A phenylalanine sits in a helix of our target, a protein tyrosine phosphatase from Gammaproteobacteria, amid a site that also takes in strands and loops. Facing it is a 93-residue minibinder.

Here is the target: MEKPMGGVYLDGEIAHLKSLGITLVVSLLDELNTQALGLMLEDMVCRSHDVAFIHTPVRDRSAPSSSQDFIDAVVATYDHVVGGGLGVAHCWAGIGRTGLFAGSLLVRHGKEPHAAFRQVAKARGEPVPDTREQVDWLLAHQQVLQQN

And here is the starting binder: QPVREVDRVLDGEEWRITRVGNYIFLRLPAPGGIQIIQALRLPDEELAEALFAEIAAASKIAEVRRLRRELRDQGRARPYLIFRDLRADEADQ

The two are predicted to dock like this:
């Protein structure tokens, strides 16, 4: 049986990520999946290990329902990473939503959106993003992501 | 505890594949930029070592993708995307 990520195992999982040098955890899970995976205490457990935590829920296969909240999370993650930190992003499916987040991070860093998606796709070995809605969202927000 | 690492060329791209305990990291070069690293968490070091050996022997990214999908579908691998700034690494030399 596979070891679960959350619940009684959450403290050990975060401690392990910290031991690998992770300094920031970003969750893209919605509330239902957060509860189902036993991750309701992820923020508190991260803080107990001196790991920063950001939660920006996104529905599966969708663009963010709040563009500003998502952009704020991307900017905060970008600032953490360029400041020398090591960030990790997760969601249950692990494909489309993390791909859009990663692509947004690269656009913040100066890449054109299609080039950003190509870099993420190469790194994952999987097509990115999942949907045209996600492509359109990143194209529409390039200028905002590339502002200070 | 042993760290294992190998450089591979998959579909014309240079990759660095690293095993640390029950994690496998797949890294592409990103000079002067934000590196995106795929990490796979496995349930134990034995499975991680077996997967590392298969990835190290792979000649195409499609083989790596199939292995990951199979383990994920069985609930035995958890993927993460990791972000780092390679410029920060240069400062630590």
């Amino acid at each position: 049986m596979e070891k679960p990520m959350g619940g009684v195992y959450l403290d050990g999982e975060i401690a392990h990520l910290k031991s690998l040098g992770i300094t920031l955890v970003v969750s893209l899970l919605d509330e239902l999946n957060t509860q189902a995976l036993g991750l309701m205490l992820e923020d508190m457990v991260c803080r107990s290990h001196d790991v920063a935590f950001i939660h920006t829920p996104v529905r599966d296969r969708s663009a963010p329902s709040s563009s500003q909240d998502f952009i704020d999370a991307v900017v905060a993650t970008y600032d953490h990473v360029v400041g020398g930190g090591l960030g990790v992003a997760h969601c249950w499916a692990g494909i489309g939503r993390t791909g859009l987040f990663a692509g947004s991070l690269l656009v913040r860093h100066g890449k054109e959106p299609h080039a950003a998606f190509r870099q993420v796709a190469k790194a994952r070995g999987e097509p990115v993003p999942d949907t045209r809605e996600q492509v359109d969202w990143l194209l529409a927000h390039q200028q905002v992501l590339q502002q200070n | 505890q042993p760290v294992r690492e190998v450089d591979r060329v998959l579909d014309g791209e240079e990759w660095r594949i690293t095993r640390v305990g029950n994690y496998i990291f797949l890294r592409l070069p990103a000079p002067g930029g934000i590196q995106i690293i795929q990490a796979l968490r496995l349930p134990d070091e034995e499975l991680a070592e077996a997967l590392f050996a298969e990835i190290a022997a792979a000649s195409k990214i499609a083989e790596v993708r199939r292995l990951r999908r199979e383990l994920r579908d069985q609930g035995r691998a958890r993927p993460y995307l990791i972000f780092r700034d390679l410029r920060a690494d240069e400062a630590d030399q």

Every complex we discuss is a model, and every binding outcome is predicted from those models rather than measured. Each mutant is built on the running best and compared with it, and replacements always refer to the binder.

## Mutant 1

E13P+Y23F+P43E+R69Y is expected to hurt. Proline in strand 2 gives up a salt bridge to target K122, and F23 in strand 3 loses touch with target L17. Helix residue Y69 settles against target E126, while loop position 43 stays unengaged. The lost bridge may matter, but we cannot separate the causes.

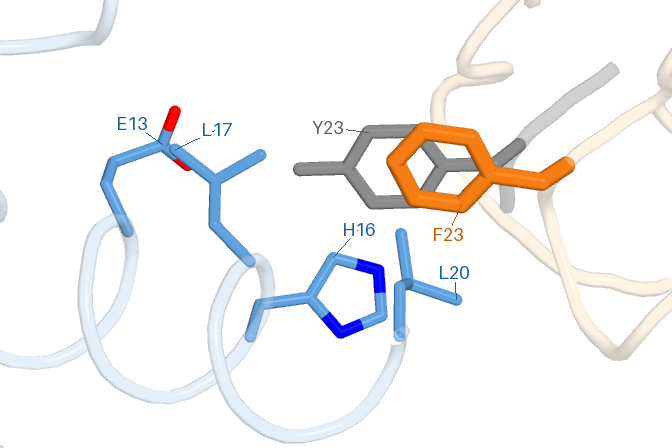
Y23F near target H16, L17 and L20, with the old side chain gray, the new one orange and the target's residues blue. The close-ups each come from a single predicted structure, whose polar contacts are dashed; the discussion ignores those that don't recur across predictions.

## Mutant 2

E13D+R84E is expected to make little difference. The shorter acid still pairs with target K122. In strand 5, position 84 rests on target L86 with either charge, so that contact probably uses the side chain's carbon stem.

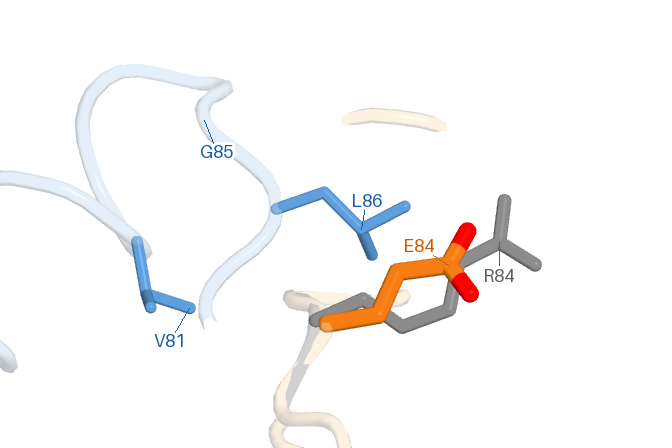
R84E beside target V81, G85 and L86.

## Mutant 3

L81F is expected to hurt badly. The leucine, in strand 5, makes a backbone hydrogen bond with target A89 and lies against target T98 and R124. Phenylalanine keeps only R124. The ring is probably too bulky to let the two backbones meet.

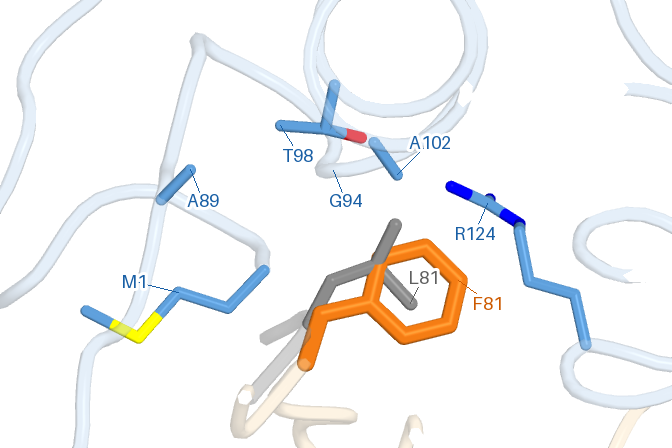
L81F among target A89, T98 and R124.

## Mutant 4

I36M+R68D+R78K+L81H is expected to be a much weaker binder. The model cannot place it reliably, so we have no new contacts to read. The original residues, in strands 4 and 5 and helix 2, all touch the target. Given mutant 3, a ring at 81 is a suspect.

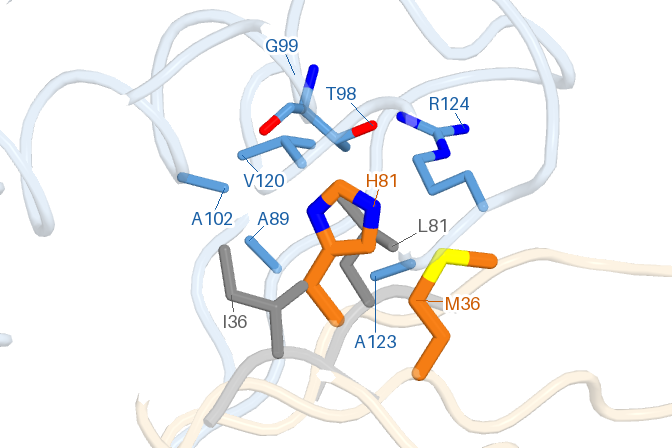
L81H and I36M near target A89, T98, V120 and A123.

## Mutant 5

With G33Y+D85V, we expect a far weaker binder. Loop residue Y33 leans on target H109, and V85 in strand 5 keeps the aspartate's neighbours, target V81 and V82. Binder Q38 loses its hydrogen bond to the backbone of target R124. Perhaps the loop needs glycine's flexibility, but the contacts hardly explain so large a drop.

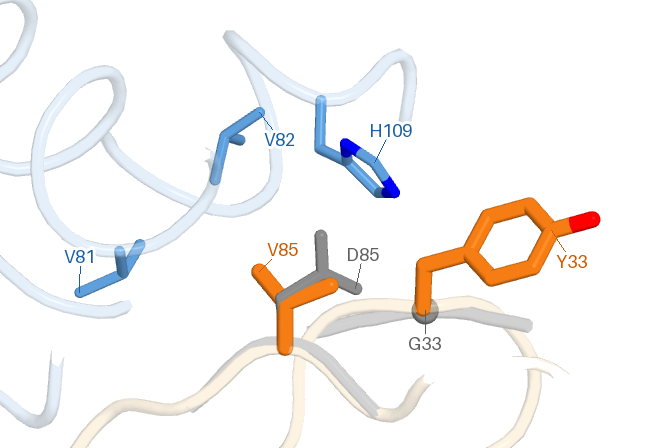
D85V and G33Y with target V81, V82 and H109.

## Mutant 6

R41V is expected to leave binding about the same. Strand 4 loses its salt bridge to target E13, and binder Y80 picks up a hydrogen bond to that glutamate. The bridge seems dispensable, or else the tyrosine compensates.

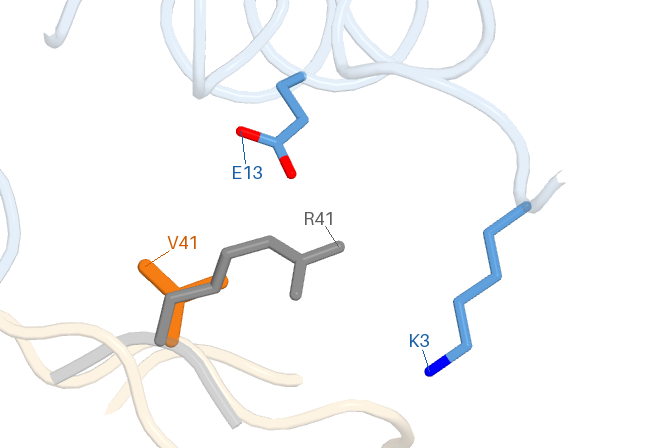
R41V near target K3 and E13.

## Mutant 7

L28A+L81F is expected to hurt a great deal. Loop position 28 shifts from target K122 to A123. As in mutant 3, F81 loses both T98 and the backbone bond to A89 on the target, which is probably enough to account for the damage.

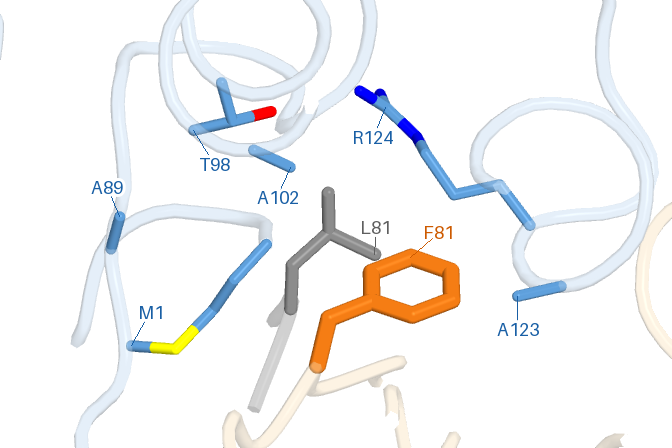
L81F with target A89, T98 and R124.

## Mutant 8

D85L is expected to help, and it gives us a new running best in place of the starting design. Leucine meets the same target valines, V81 and V82, and a hydrocarbon plausibly suits them better than a charge. Binder P79 also reaches target G94 and I95. The valine in mutant 5 was hydrophobic too, so either its shape or the accompanying G33Y may explain the contrast.

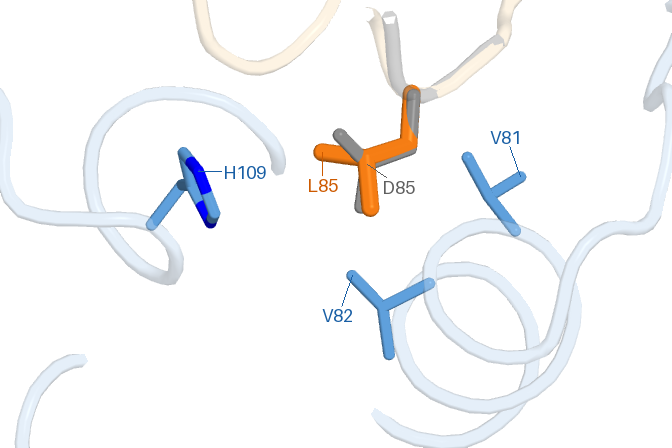
D85L beside target V81, V82 and H109.

## Mutant 9

L28P+I36V+Q38L+I61R is expected to be a stronger binder, and we carry it forward. P28 moves from target K122 to A123. In strand 4, the smaller V36 keeps target L106 and A123 but leaves V120, and L38 trades a hydrogen bond for packing against target R124. R61 in helix 2 leaves target G125 and only grazes K122.

Meanwhile, binder I34 gains target V81 and L105. The strand may sit more snugly on these hydrophobic helices, though no single replacement can take the credit.

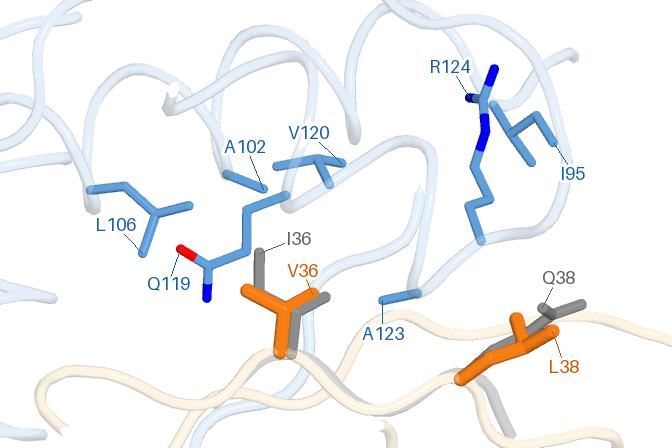
I36V and Q38L near target L106, V120, A123 and R124.

## Mutant 10

I34F+I82V is expected to help, so it becomes the running best. In strand 4, F34 keeps the isoleucine's partners, target Y78, V81, L105, L106 and H109, along with its backbone bond to Q119. In strand 5, V82 retains target L86 but lets go of I22 and V88. A new backbone bond from binder G32 to target H109 may contribute, but the source of the gain is unclear.

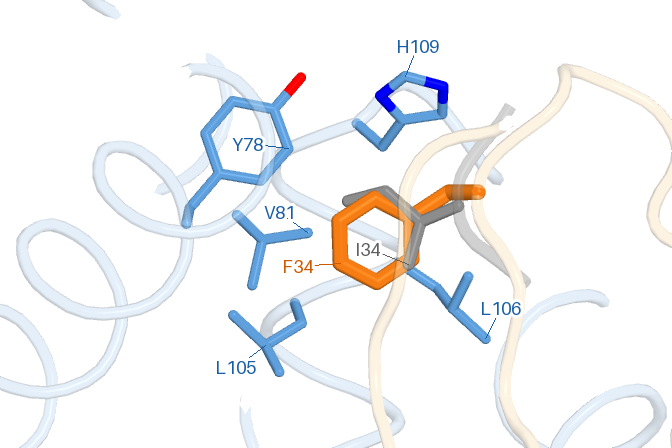
I34F among target Y78, V81, L105, L106 and H109.

## Mutant 11

From P43T+A77V we expect a weaker binder. Both positions lie in loops. P43 only brushes target E2, and neither new residue holds a lasting contact. Elsewhere, binder P28 comes away from target K122 and A123 while new hydrogen bonds form, so any effect is probably indirect.

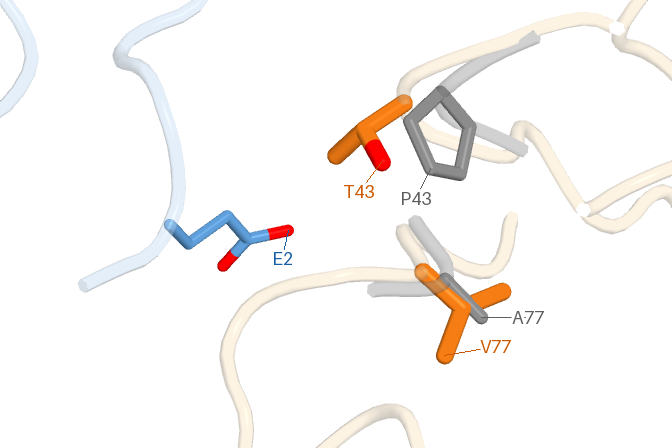
P43T and A77V, with target E2.

## Mutant 12

R4I+F34I is expected to neither help nor hurt. Position 4, in strand 1, has no lasting target contact, and isoleucine at 34 touches everything the phenylalanine does. This patch apparently accepts either hydrophobic shape, which cautions us against crediting F34 for mutant 10. The running best keeps F34.

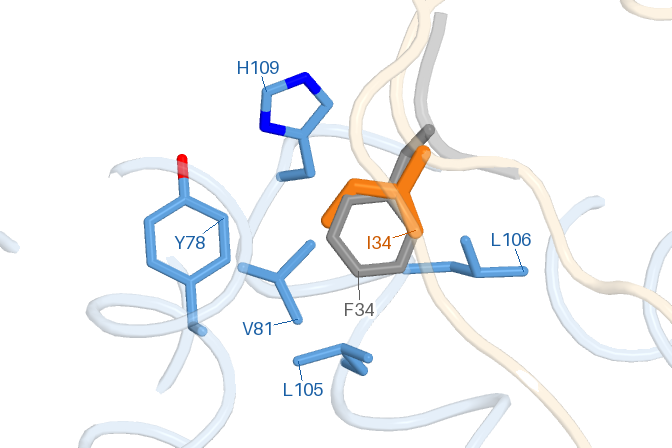
F34I against target Y78, V81, L105, L106 and H109.

## Mutant 13

For R78Q, we expect essentially no change. This strand 5 arginine forms salt bridges with target E2 and E13, bonds to the backbone of K3 and lies on M5. Glutamine merely skims E2. Such polar contacts may be worth little when water competes for them, and binder R41 takes over the bond to K3.

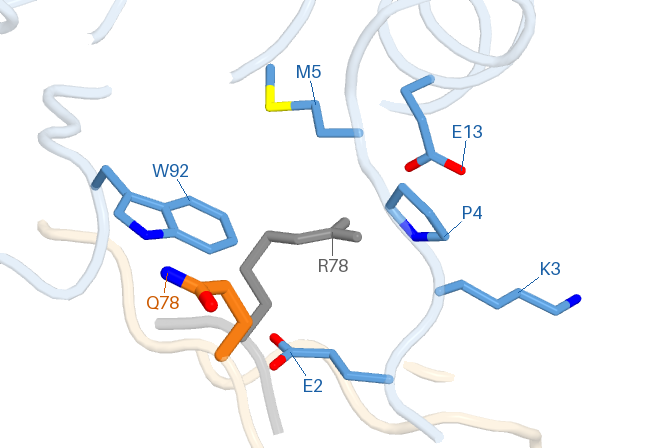
R78Q near target E2, K3, M5 and E13.

## Mutant 14

Y23I+R76N is expected to hurt. I23 keeps target H16 and L20 but misses L17, and loop position 76 loses a faint contact with target E2. Both mutants that replace Y23 lose L17 and fare worse, hinting that tyrosine fits this helix best, although neither tests it alone.

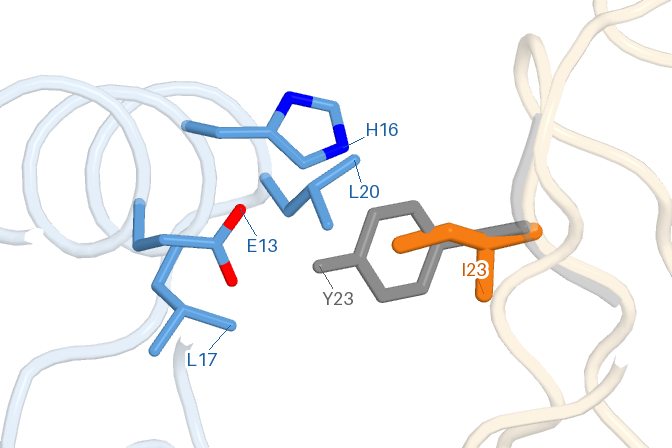
Y23I beside target H16, L17 and L20.

## Mutant 15

P29L is expected to be a weaker binder. Neither residue holds on to the target, yet neighbouring P28 loses target K122 and A123, and binder G32 loses its bond to target H109. Proline's rigidity probably shapes the loop for those contacts.

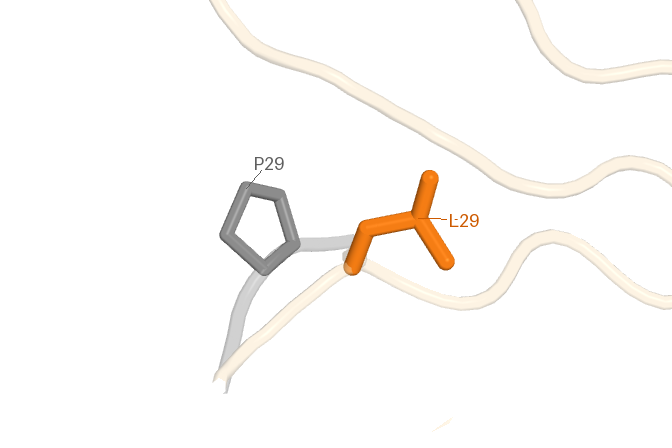
P29L, with the old binder laid onto the new pose and no target residue close enough to draw.

## Mutant 16

L38M+R78K+F83Y+R84K is expected to hurt severely. M38 lies more fully on target A123 and R124, K78 keeps only the bridge to target E2, and K84 stays on target L86. Y83, in strand 5, keeps its backbone bond to target G87 but brings a hydroxyl among A89, F101, A102 and L105. Since 78 and 84 tolerate other replacements, burying that polar group is a plausible cause, though unproven.

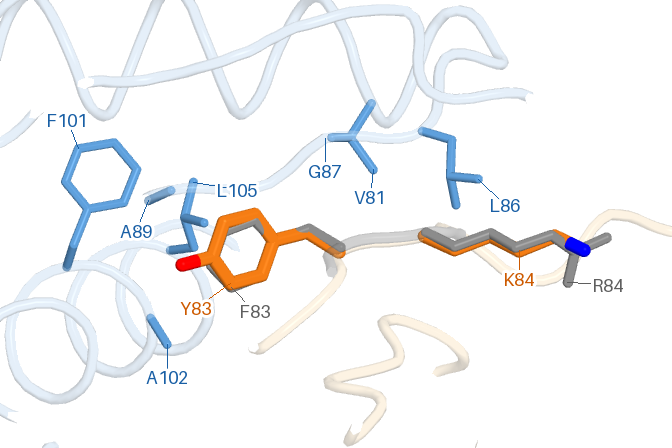
F83Y and R84K with target L86, G87, A89, F101, A102 and L105.

## Mutant 17

A39M+Y80Q is expected to bind about as well as the running best. M39 reaches out from strand 4 to brush target L17, L20 and V88. Q80 in strand 5 lies on target V88 and H90 just as tyrosine does, so a ring seems optional there. Binder Y23 loses target L17 here too, so that contact alone may not explain mutants 1 and 14.

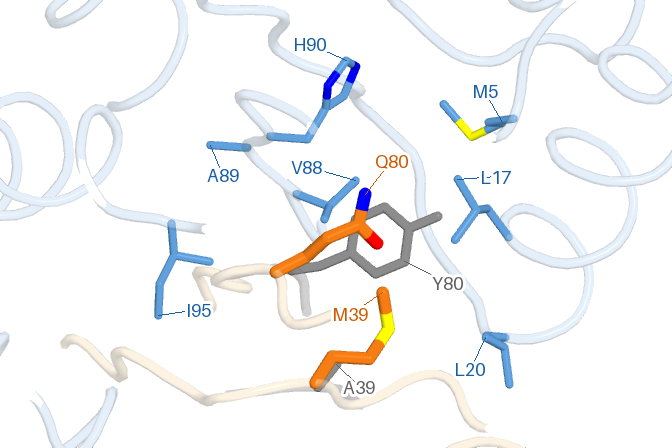
Y80Q and A39M near target L17, L20, V88 and H90.

## Mutant 18

F83N is expected to be a far weaker binder. The backbone bond to target G87 survives, as does contact with L105, but A89, F101 and A102 are lost. A small polar side chain presumably leaves this hydrophobic pocket underfilled, and the backbone bond cannot make up for it.

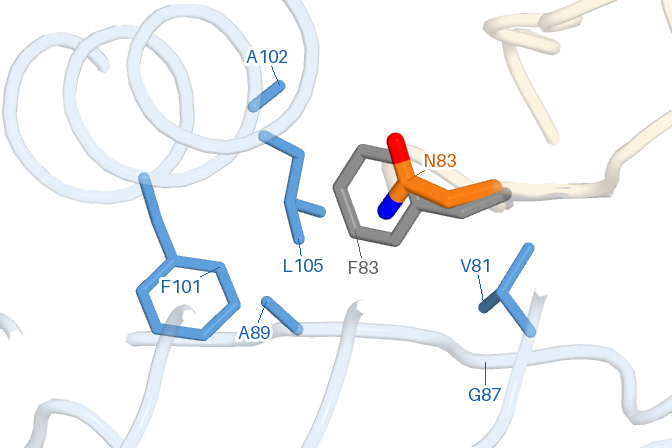
F83N with target G87, A89, F101, A102 and L105.

## What this target wants

Our overall best is mutant 10, which carries L28P+I34F+I36V+Q38L+I61R+I82V+D85L. It has a confidently modelled interface and is expected to be a far stronger binder than the start.

Here is its sequence: QPVREVDRVLDGEEWRITRVGNYIFLRPPAPGGFQVILALRLPDEELAEALFAEIAAASKRAEVRRLRRELRDQGRARPYLVFRLLRADEADQ

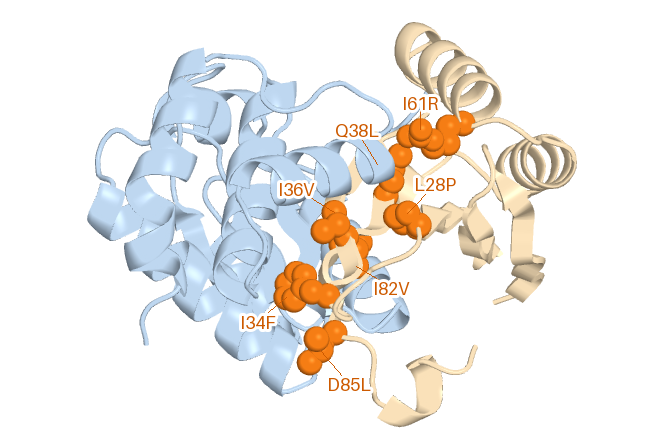
The whole final complex, with the target pale blue, the binder pale orange and side chains that differ from the start as orange spheres.

The predictions favor a binder strand that pairs backbone to backbone with target G87 and A89. Along it, they favor leucine at 81 against target T98, phenylalanine at 83 in the pocket by target F101, and leucine over aspartate at 85 beside target V82. Next door, they favor hydrophobic residues at 34 and 36 on the helix bearing target L106, with proline at 29 to shape the loop. More tentatively, they favor glycine at 33, tyrosine at 23 and an acid at 13 facing target K122.

Positions 41, 78, 80 and 84 look forgiving. What the predictions advise against is a ring at 81, a polar group at 83, and loosening the loop around 29.